Side-chain swaps in a nanobody directed at a Bacteroides TlpA family protein

The surface that the nanobody covers on its target, a TlpA family protein disulfide reductase from Bacteroides, is a largely nonpolar patch of strands bordered by helices and loops.

Target sequence, possibly a single domain: MKDTAGKEWGNAEVSGRPMVLNFWYTSCGPCIGEMPELNKWVELYPDVTYLATTFDSAAQIKKIVESRPFRFTQIADELFFFDTFHVSGMPVTILTDKKGIIRHIEEGTGMAKLRYMTDLLKRMVEE

Starting nanobody: EVQLQASGGGFVQPGGSLRLSCAASGSLGRFNAIGWFRQAPGKEREFVSAITTSGSGTSYYADSVKGRFTISRDNSKNTVYLQMNSLRAEDTATYYCAPAVIIGTLILQYYWGQGTQVTVSS

This is the structural model for those sequences.
Amino acid sequence: MKDTAGKEWGNAEVSGRPMVLNFWYTSCGPCIGEMPELNKWVELYPDVTYLATTFDSAAQIKKIVESRPFRFTQIADELFFFDTFHVSGMPVTILTDKKGIIRHIEEGTGMAKLRYMTDLLKRMVEE
Amino acid sequence: EVQLQASGGGFVQPGGSLRLSCAASGSLGRFNAIGWFRQAPGKEREFVSAITTSGSGTSYYADSVKGRFTISRDNSKNTVYLQMNSLRAEDTATYYCAPAVIIGTLILQYYWGQGTQVTVSS
Repeated sequence: MKDTAGKEWGNAEVSGRPMVLNFWYTSCGPCIGEMPELNKWVELYPDVTYLATTFDSAAQIKKIVESRPFRFTQIADELFFFDTFHVSGMPVTILTDKKGIIRHIEEGTGMAKLRYMTDLLKRMVEE
Repeated sequence: EVQLQASGGGFVQPGGSLRLSCAASGSLGRFNAIGWFRQAPGKEREFVSAITTSGSGTSYYADSVKGRFTISRDNSKNTVYLQMNSLRAEDTATYYCAPAVIIGTLILQYYWGQGTQVTVSS
């Protein structure tokens, strides 16, 4: 996967640190609604890789992010998630630990779900 | 929830072959692939091979095994195979199969069960 700055993100690039991988799109109200909480993670836990992937273009992302900060690394034009991993609703958030093992996959959002993921992220950082 | 069981390990001479089996029960759910991983004593776990579970499947290989190992899937038996040819001493490890998520070049693995030992020695 390549971010909007042209950097490639594979297993070598994410190795050794916890990762948060968020799937969203620019017209997804719930996706945008959770961004303030996701941004707090970036500030509190800087030794984590934060990737946001969408099927929308870099230009569409820019329009949203200019007024709604989203401090994850952005991966635009990403379609293989829908071809290879079927998800019935967005956002989808995947958390992996320092060893690259999937610890949680969350579909949707909400205060309880964000709380669970915050607690898990904190634990993974301290492991 | 999917459960995976690895089998087929053993002792083999360098240059020899083994076929590992990964039998699946239950549903993969949110995982889109099954992967093989290995760990030798004193080394980190490393990726070996993976195959996607949709369609005819797309196969992925670590550079160290490419051309020597072949991953395949038998949908009628709900089993993934790893054919290991031209085995070398450095292939000695415990081999595990695990559910995975593949997203472009990113391969994310889930927890794995018991592994199967492969020992390559003269």

Numbering is sequential along each chain, not by an antibody scheme. The binder's CDR3 supplies most of the starting contacts, reaching from target M1 and N11 across M19 and F23 to I102, while CDR1 meets target T84, F85 and I105. All structures and changes in binding described here are computed, and none is measured. Each design makes swaps in the incumbent, the best binder so far, and is compared with it.

Design 1. I103V gives higher predicted affinity than the starting nanobody. This CDR3 side chain lies against target M1, F23 and F80, and valine keeps all three contacts with one carbon fewer. The smaller residue may fit more comfortably, though the unchanged contacts do not show why. This design becomes the incumbent.

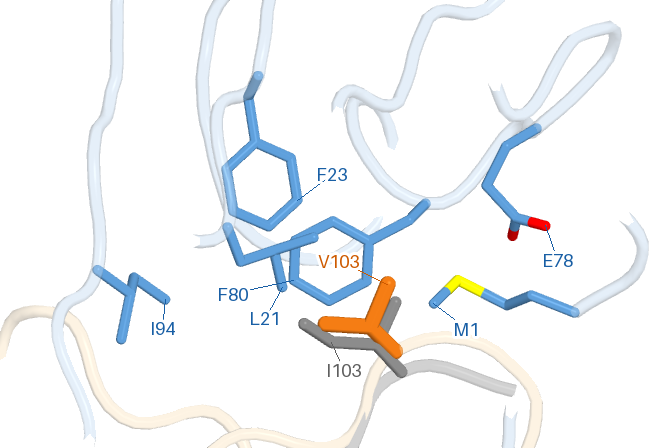
Binder swap I103V near target M1, F23 and F80, with the old side chain gray, the new one orange and target residues blue. Throughout, dashed lines are the polar contacts of just the one model drawn; a bond that most other predictions lack is treated as absent in the text.

Design 2. N32F, I102L and L106F together are predicted to impair binding severely. In CDR1, F32 still touches target T84 but cannot make asparagine's hydrogen bond to it. In CDR3, L102 only grazes T84, and F106 spreads onto target W9, M19 and L51. Binder R30 also loses its salt bridge to target E107. No single swap can be blamed, and none is kept.

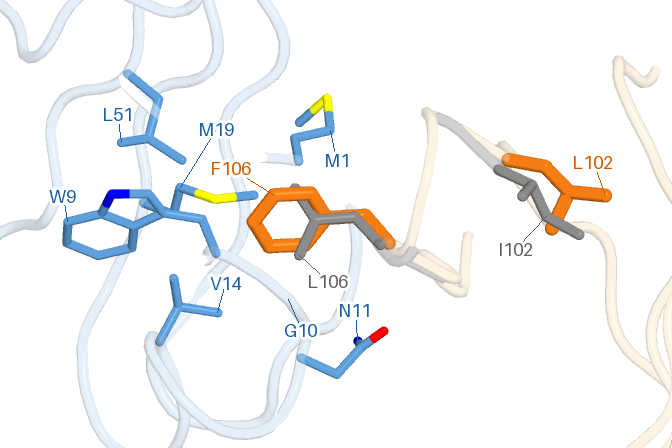
Binder swaps L106F and I102L, with target M1, W9, M19 and L51.

Design 3. With V103L, T105D and Q109H, all in CDR3, the nanobody is much less likely to bind, by the model. L103 trades target M1 and F80 for F81, while H109 preserves the glutamine's contacts. D105 loses a hydrogen bond to the backbone of target W9 and brings a negative charge close to target E8. Repulsion and a poorer fit at 103 may both contribute.

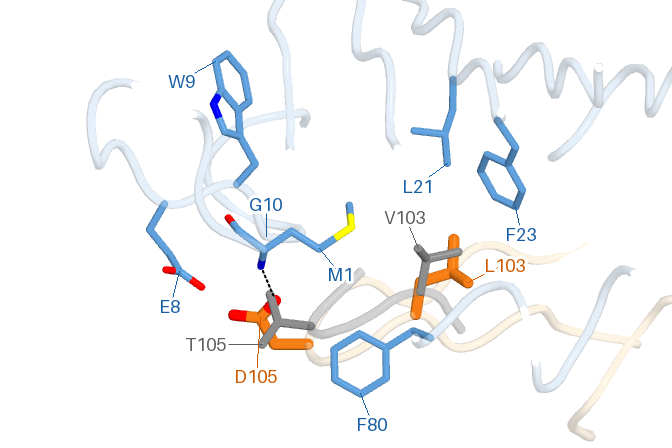
Binder swaps V103L and T105D, with target M1, E8, W9 and F23.

Design 4. Predicted affinity is lower with G29S, V103I and T105N. Position 29 in CDR1 has no stable contact either way. The restored isoleucine touches target E78 and F81 in place of F80, and N105 bonds to the backbone of target M1 but no longer to W9. The result agrees with design 1 without isolating position 103, and the incumbent stands.

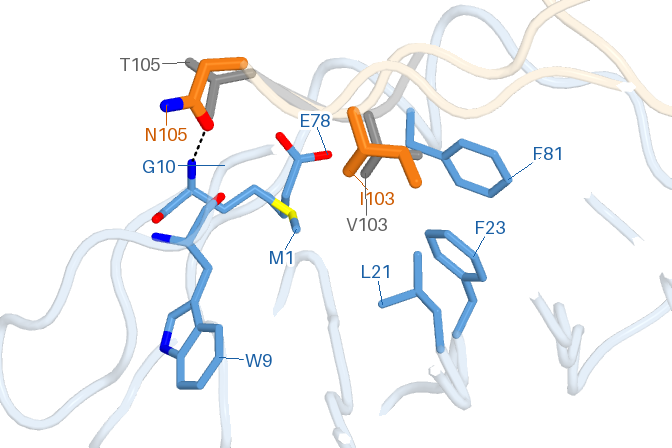
Binder swaps V103I and T105N, with target M1, W9, F23 and F81.

Design 5. R30L, Y110G and Y111G are predicted to improve binding. In CDR1, leucine gives up arginine's salt bridge to target E107 and lies against the nonpolar target residues F85 and I105. The CDR3 glycines shed most of the tyrosines' contact with target I101 and I102, along with a hydrogen bond to target R103, while binder L108 gains target I94. Better nonpolar packing may outweigh the losses, but the credit cannot be divided. All three swaps pass into the new incumbent.

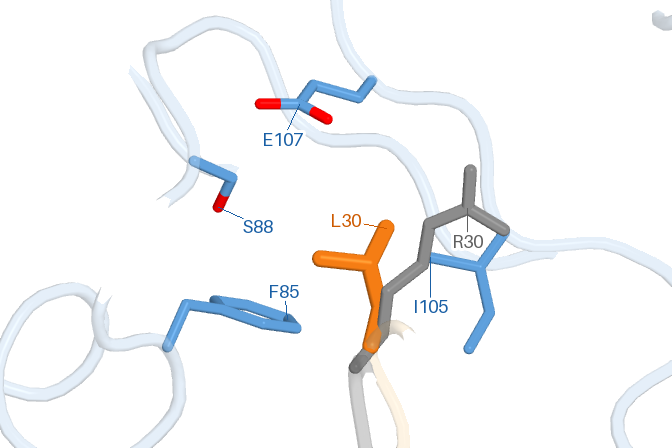
Binder swap R30L, with target F85, I105 and E107.

Design 6. L108F lowers predicted affinity. The CDR3 leucine sits among target M19, I94, T96 and I102, and phenylalanine exchanges I94 for V14. Both side chains are hydrophobic, so the flat, larger ring probably matches this site's shape less well.

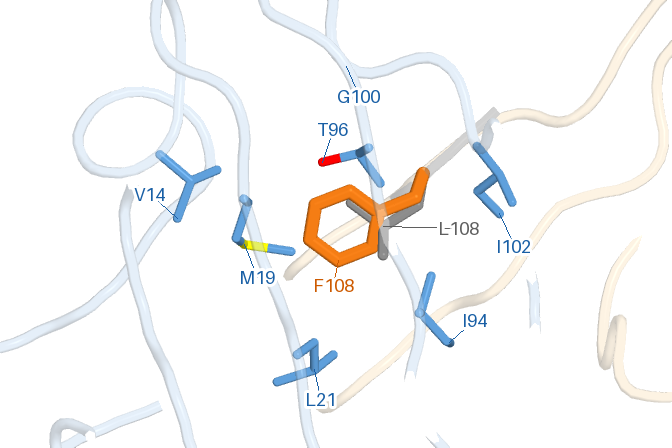
Binder swap L108F, with target V14, M19, I94, T96 and I102.

Design 7. Combining S54N, V103Y and Q109L makes binding far less likely, by the model. In CDR2, N54 hydrogen-bonds to the backbone of target D83 where serine bonded to H86. Of valine's target partners M1, L21, F23 and F80, Y103 retains only F23, and L109 loses contact with target I101. Tyrosine may be too bulky for its site, although the swaps are not separated.

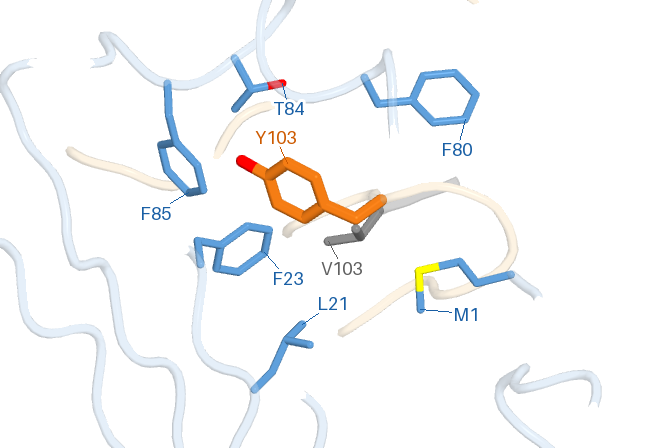
Binder swap V103Y, with target M1, L21, F23 and F80.

Design 8. L106W is predicted to impair binding. Leucine rests on target M1, G10 and N11, whereas tryptophan leaves N11, reaches W9, M19 and L51, and hydrogen-bonds to the W9 backbone. Binder I107 loses its backbone hydrogen bond to target N11, and binder L108 loses target T96. The large ring seems to win its contacts at its neighbours' expense.

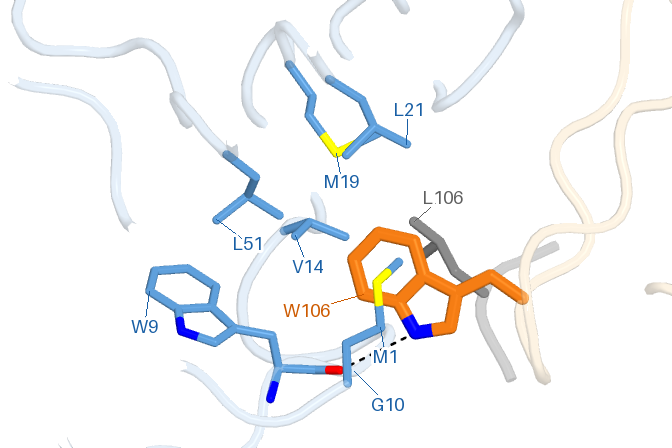
Binder swap L106W, with target M1, W9, G10, M19 and L51.

Design 9. Predicted affinity is much lower for F31Y, I107D and Q109F. Y31 keeps the CDR1 contacts with target I102 and I105, and D107 adds a hydrogen bond to target N11. F109 retains the backbone bond to target I102 but leaves I101, and binder L108 loses target I94. New polar groups beside a nonpolar surface may be costly, but the cause is unresolved.

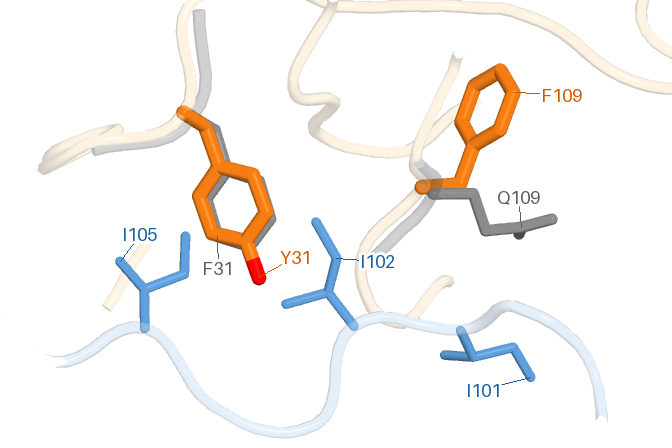
Binder swaps Q109F and F31Y, with target I101, I102 and I105.

Design 10. I102L alone leaves predicted affinity essentially unchanged. The binder's isoleucine only brushes target T84, and the leucine variant forms a backbone hydrogen bond to it. This side chain appears peripheral, which suggests that the other two swaps account for the loss in design 2. The incumbent is retained.

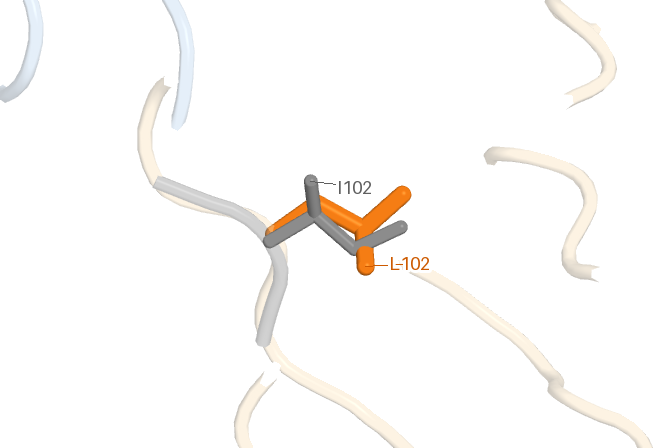
Binder swap I102L, with no target residue near enough to be drawn.

Design 11. L106E is predicted to impair binding severely. Glutamate makes only glancing contact with target M1, W9, G10 and N11, and the binding pose shifts, with binder V103 losing target F80 and binder L108 losing target I94. A carboxylate is costly to remove from water and probably cannot replace leucine's nonpolar packing.

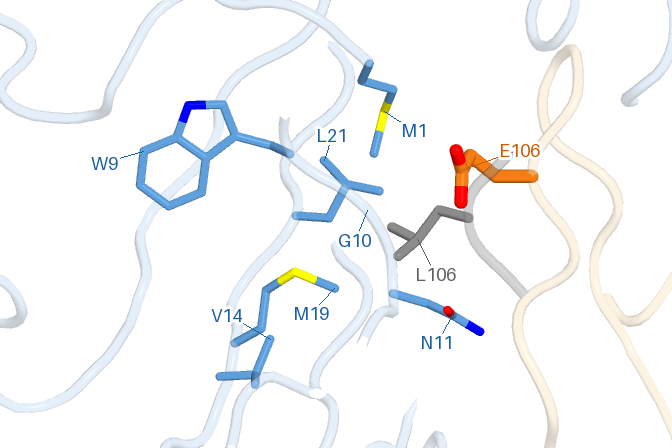
Binder swap L106E, with target M1, W9, G10 and N11.

Design 12. With I107G the nanobody is less likely to bind, by the model. The backbone hydrogen bond to target N11 survives, so the contacts do not explain the loss. One possibility is that the branched isoleucine holds CDR3 in shape, whereas glycine loosens it.

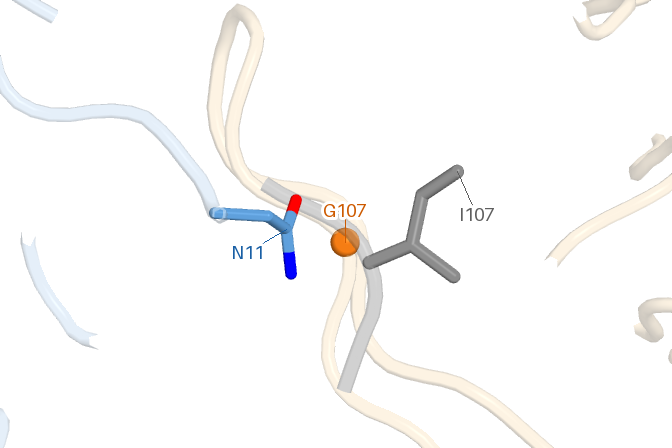
Binder swap I107G, with target N11.

Design 13. F31L yields lower predicted affinity. The CDR1 phenylalanine spans target I102 and I105, but leucine reaches only I105. The ring's breadth appears useful here, and hydrogen bonds gained by binder T105 to the backbone of target M1 and W9 do not compensate.

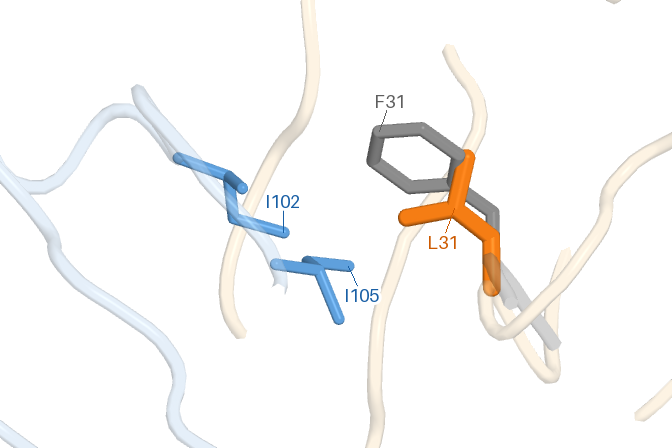
Binder swap F31L, with target I102 and I105.

Design 14. N32F alone is predicted to impair binding. The ring extends asparagine's contact with target T84 to F85 and H86. However, binder L30, V103 and L108 lose target F85, F80 and I94, respectively. Added bulk at this edge may unseat better-placed side chains.

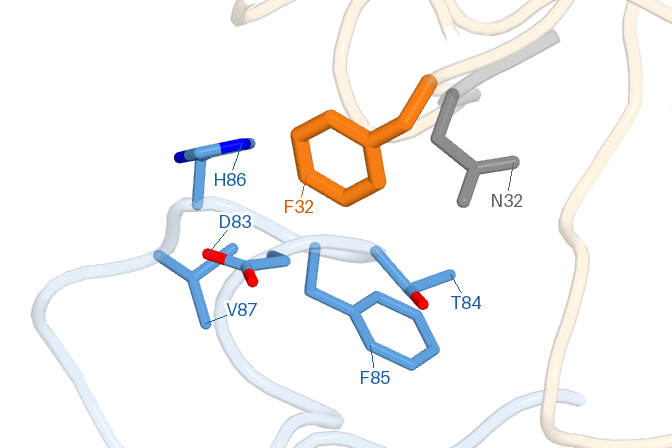
Binder swap N32F, with target T84, F85 and H86.

Design 15. For L108W, predicted affinity is far lower. Tryptophan gains target L21 but, like phenylalanine, misses I94. Binder V103 loses target F80, and the backbone bond from binder I107 to target N11 disappears, suggesting that the oversized ring displaces the surrounding loop.

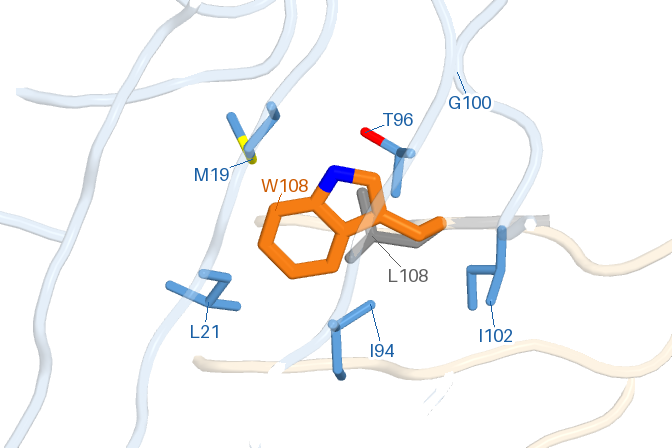
Binder swap L108W, with target M19, L21, I94, T96 and I102.

Design 16. L108H makes the nanobody much less likely to bind, by the model. Histidine keeps target M19, T96 and I102 but also misses I94. All three rings tried here lose that contact, which points to shape, and histidine's polarity probably adds a penalty in these nonpolar surroundings.

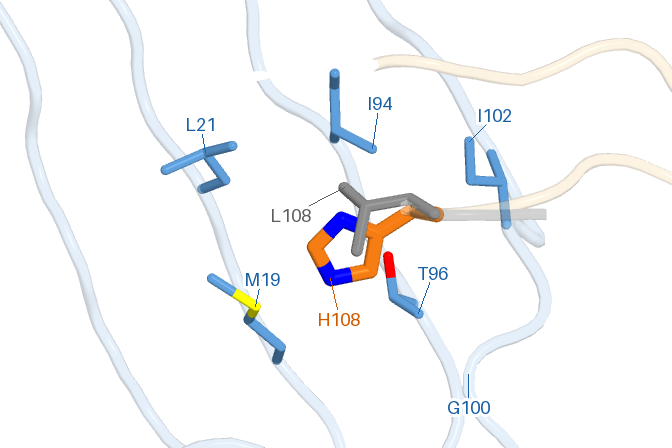
Binder swap L108H, with target M19, I94, T96 and I102.

Design 17. S54G, G104D and L106S are predicted to impair binding drastically. The model cannot place this nanobody reliably, so its contacts are unknown. The swaps remove the hydroxyl that bonded to target H86, add a charge where glycine skirted target F80, and make position 106 small and polar. Their separate effects cannot be read.

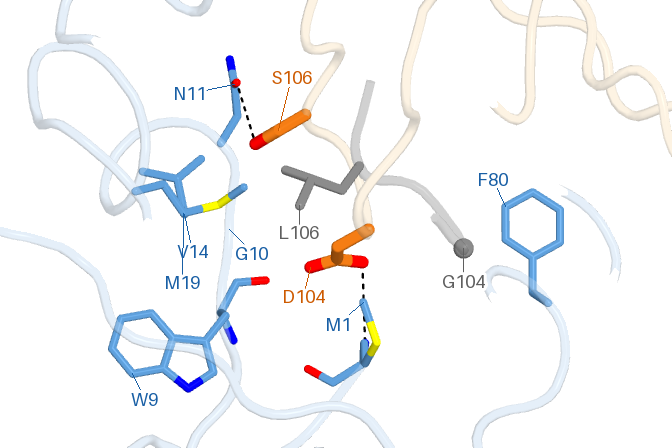
Binder swaps L106S and G104D, with target M1, G10, N11 and F80.

Design 18. S54V makes no appreciable difference to predicted affinity. Valine loses serine's hydrogen bond to target H86 and forms no lasting contact of its own, so this CDR2 bond appears dispensable. The swap is not carried forward.

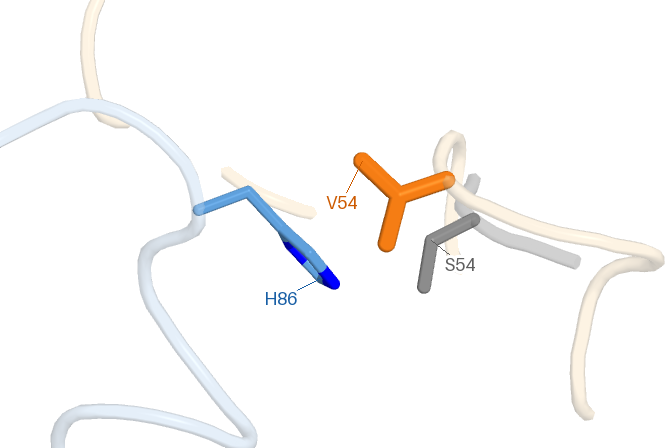
Binder swap S54V, with target H86.

The best design overall is design 5, carrying R30L, I103V, Y110G and Y111G. Its predicted affinity is far higher than that of the starting nanobody, and its interface is modelled with confidence.

Final nanobody: EVQLQASGGGFVQPGGSLRLSCAASGSLGLFNAIGWFRQAPGKEREFVSAITTSGSGTSYYADSVKGRFTISRDNSKNTVYLQMNSLRAEDTATYYCAPAVIVGTLILQGGWGQGTQVTVSS

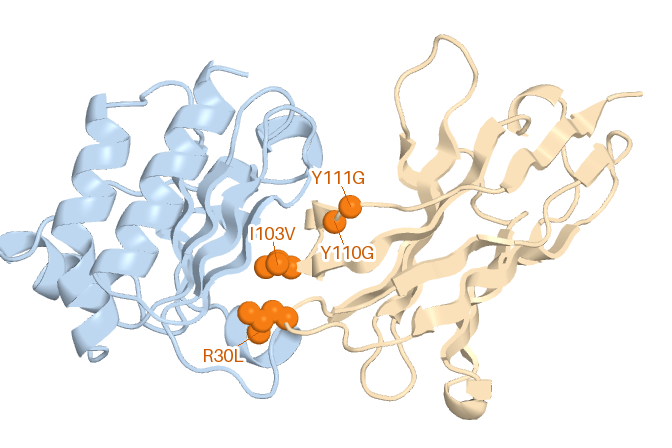
The whole final complex, with the target pale blue, the binder pale orange and side chains that differ from the start as orange spheres.

On this target, the predictions favor closely fitted nonpolar side chains in CDR3: valine at binder 103 against target M1, L21, F23 and F80; leucine at 106 against target M1, G10 and N11; and leucine at 108 among target M19, I94, T96 and I102. Binder I107 and Q109 supply backbone hydrogen bonds to target N11 and I102, and isoleucine is preferred to glycine at 107.

In CDR1, the predictions favor phenylalanine at 31 across target I102 and I105, and the compact asparagine at 32 beside target T84. Leucine at 30 and glycines at 110 and 111 are supported only as a set, while binder positions 54 and 102 tolerate the single swaps tried. The predictions argue against rings at 32, 106 and 108, a negative charge at 106 and, less certainly, larger residues at 103 or an acid near target E8. Extra contacts at one position are not favored when they cost the neighbouring residues theirs.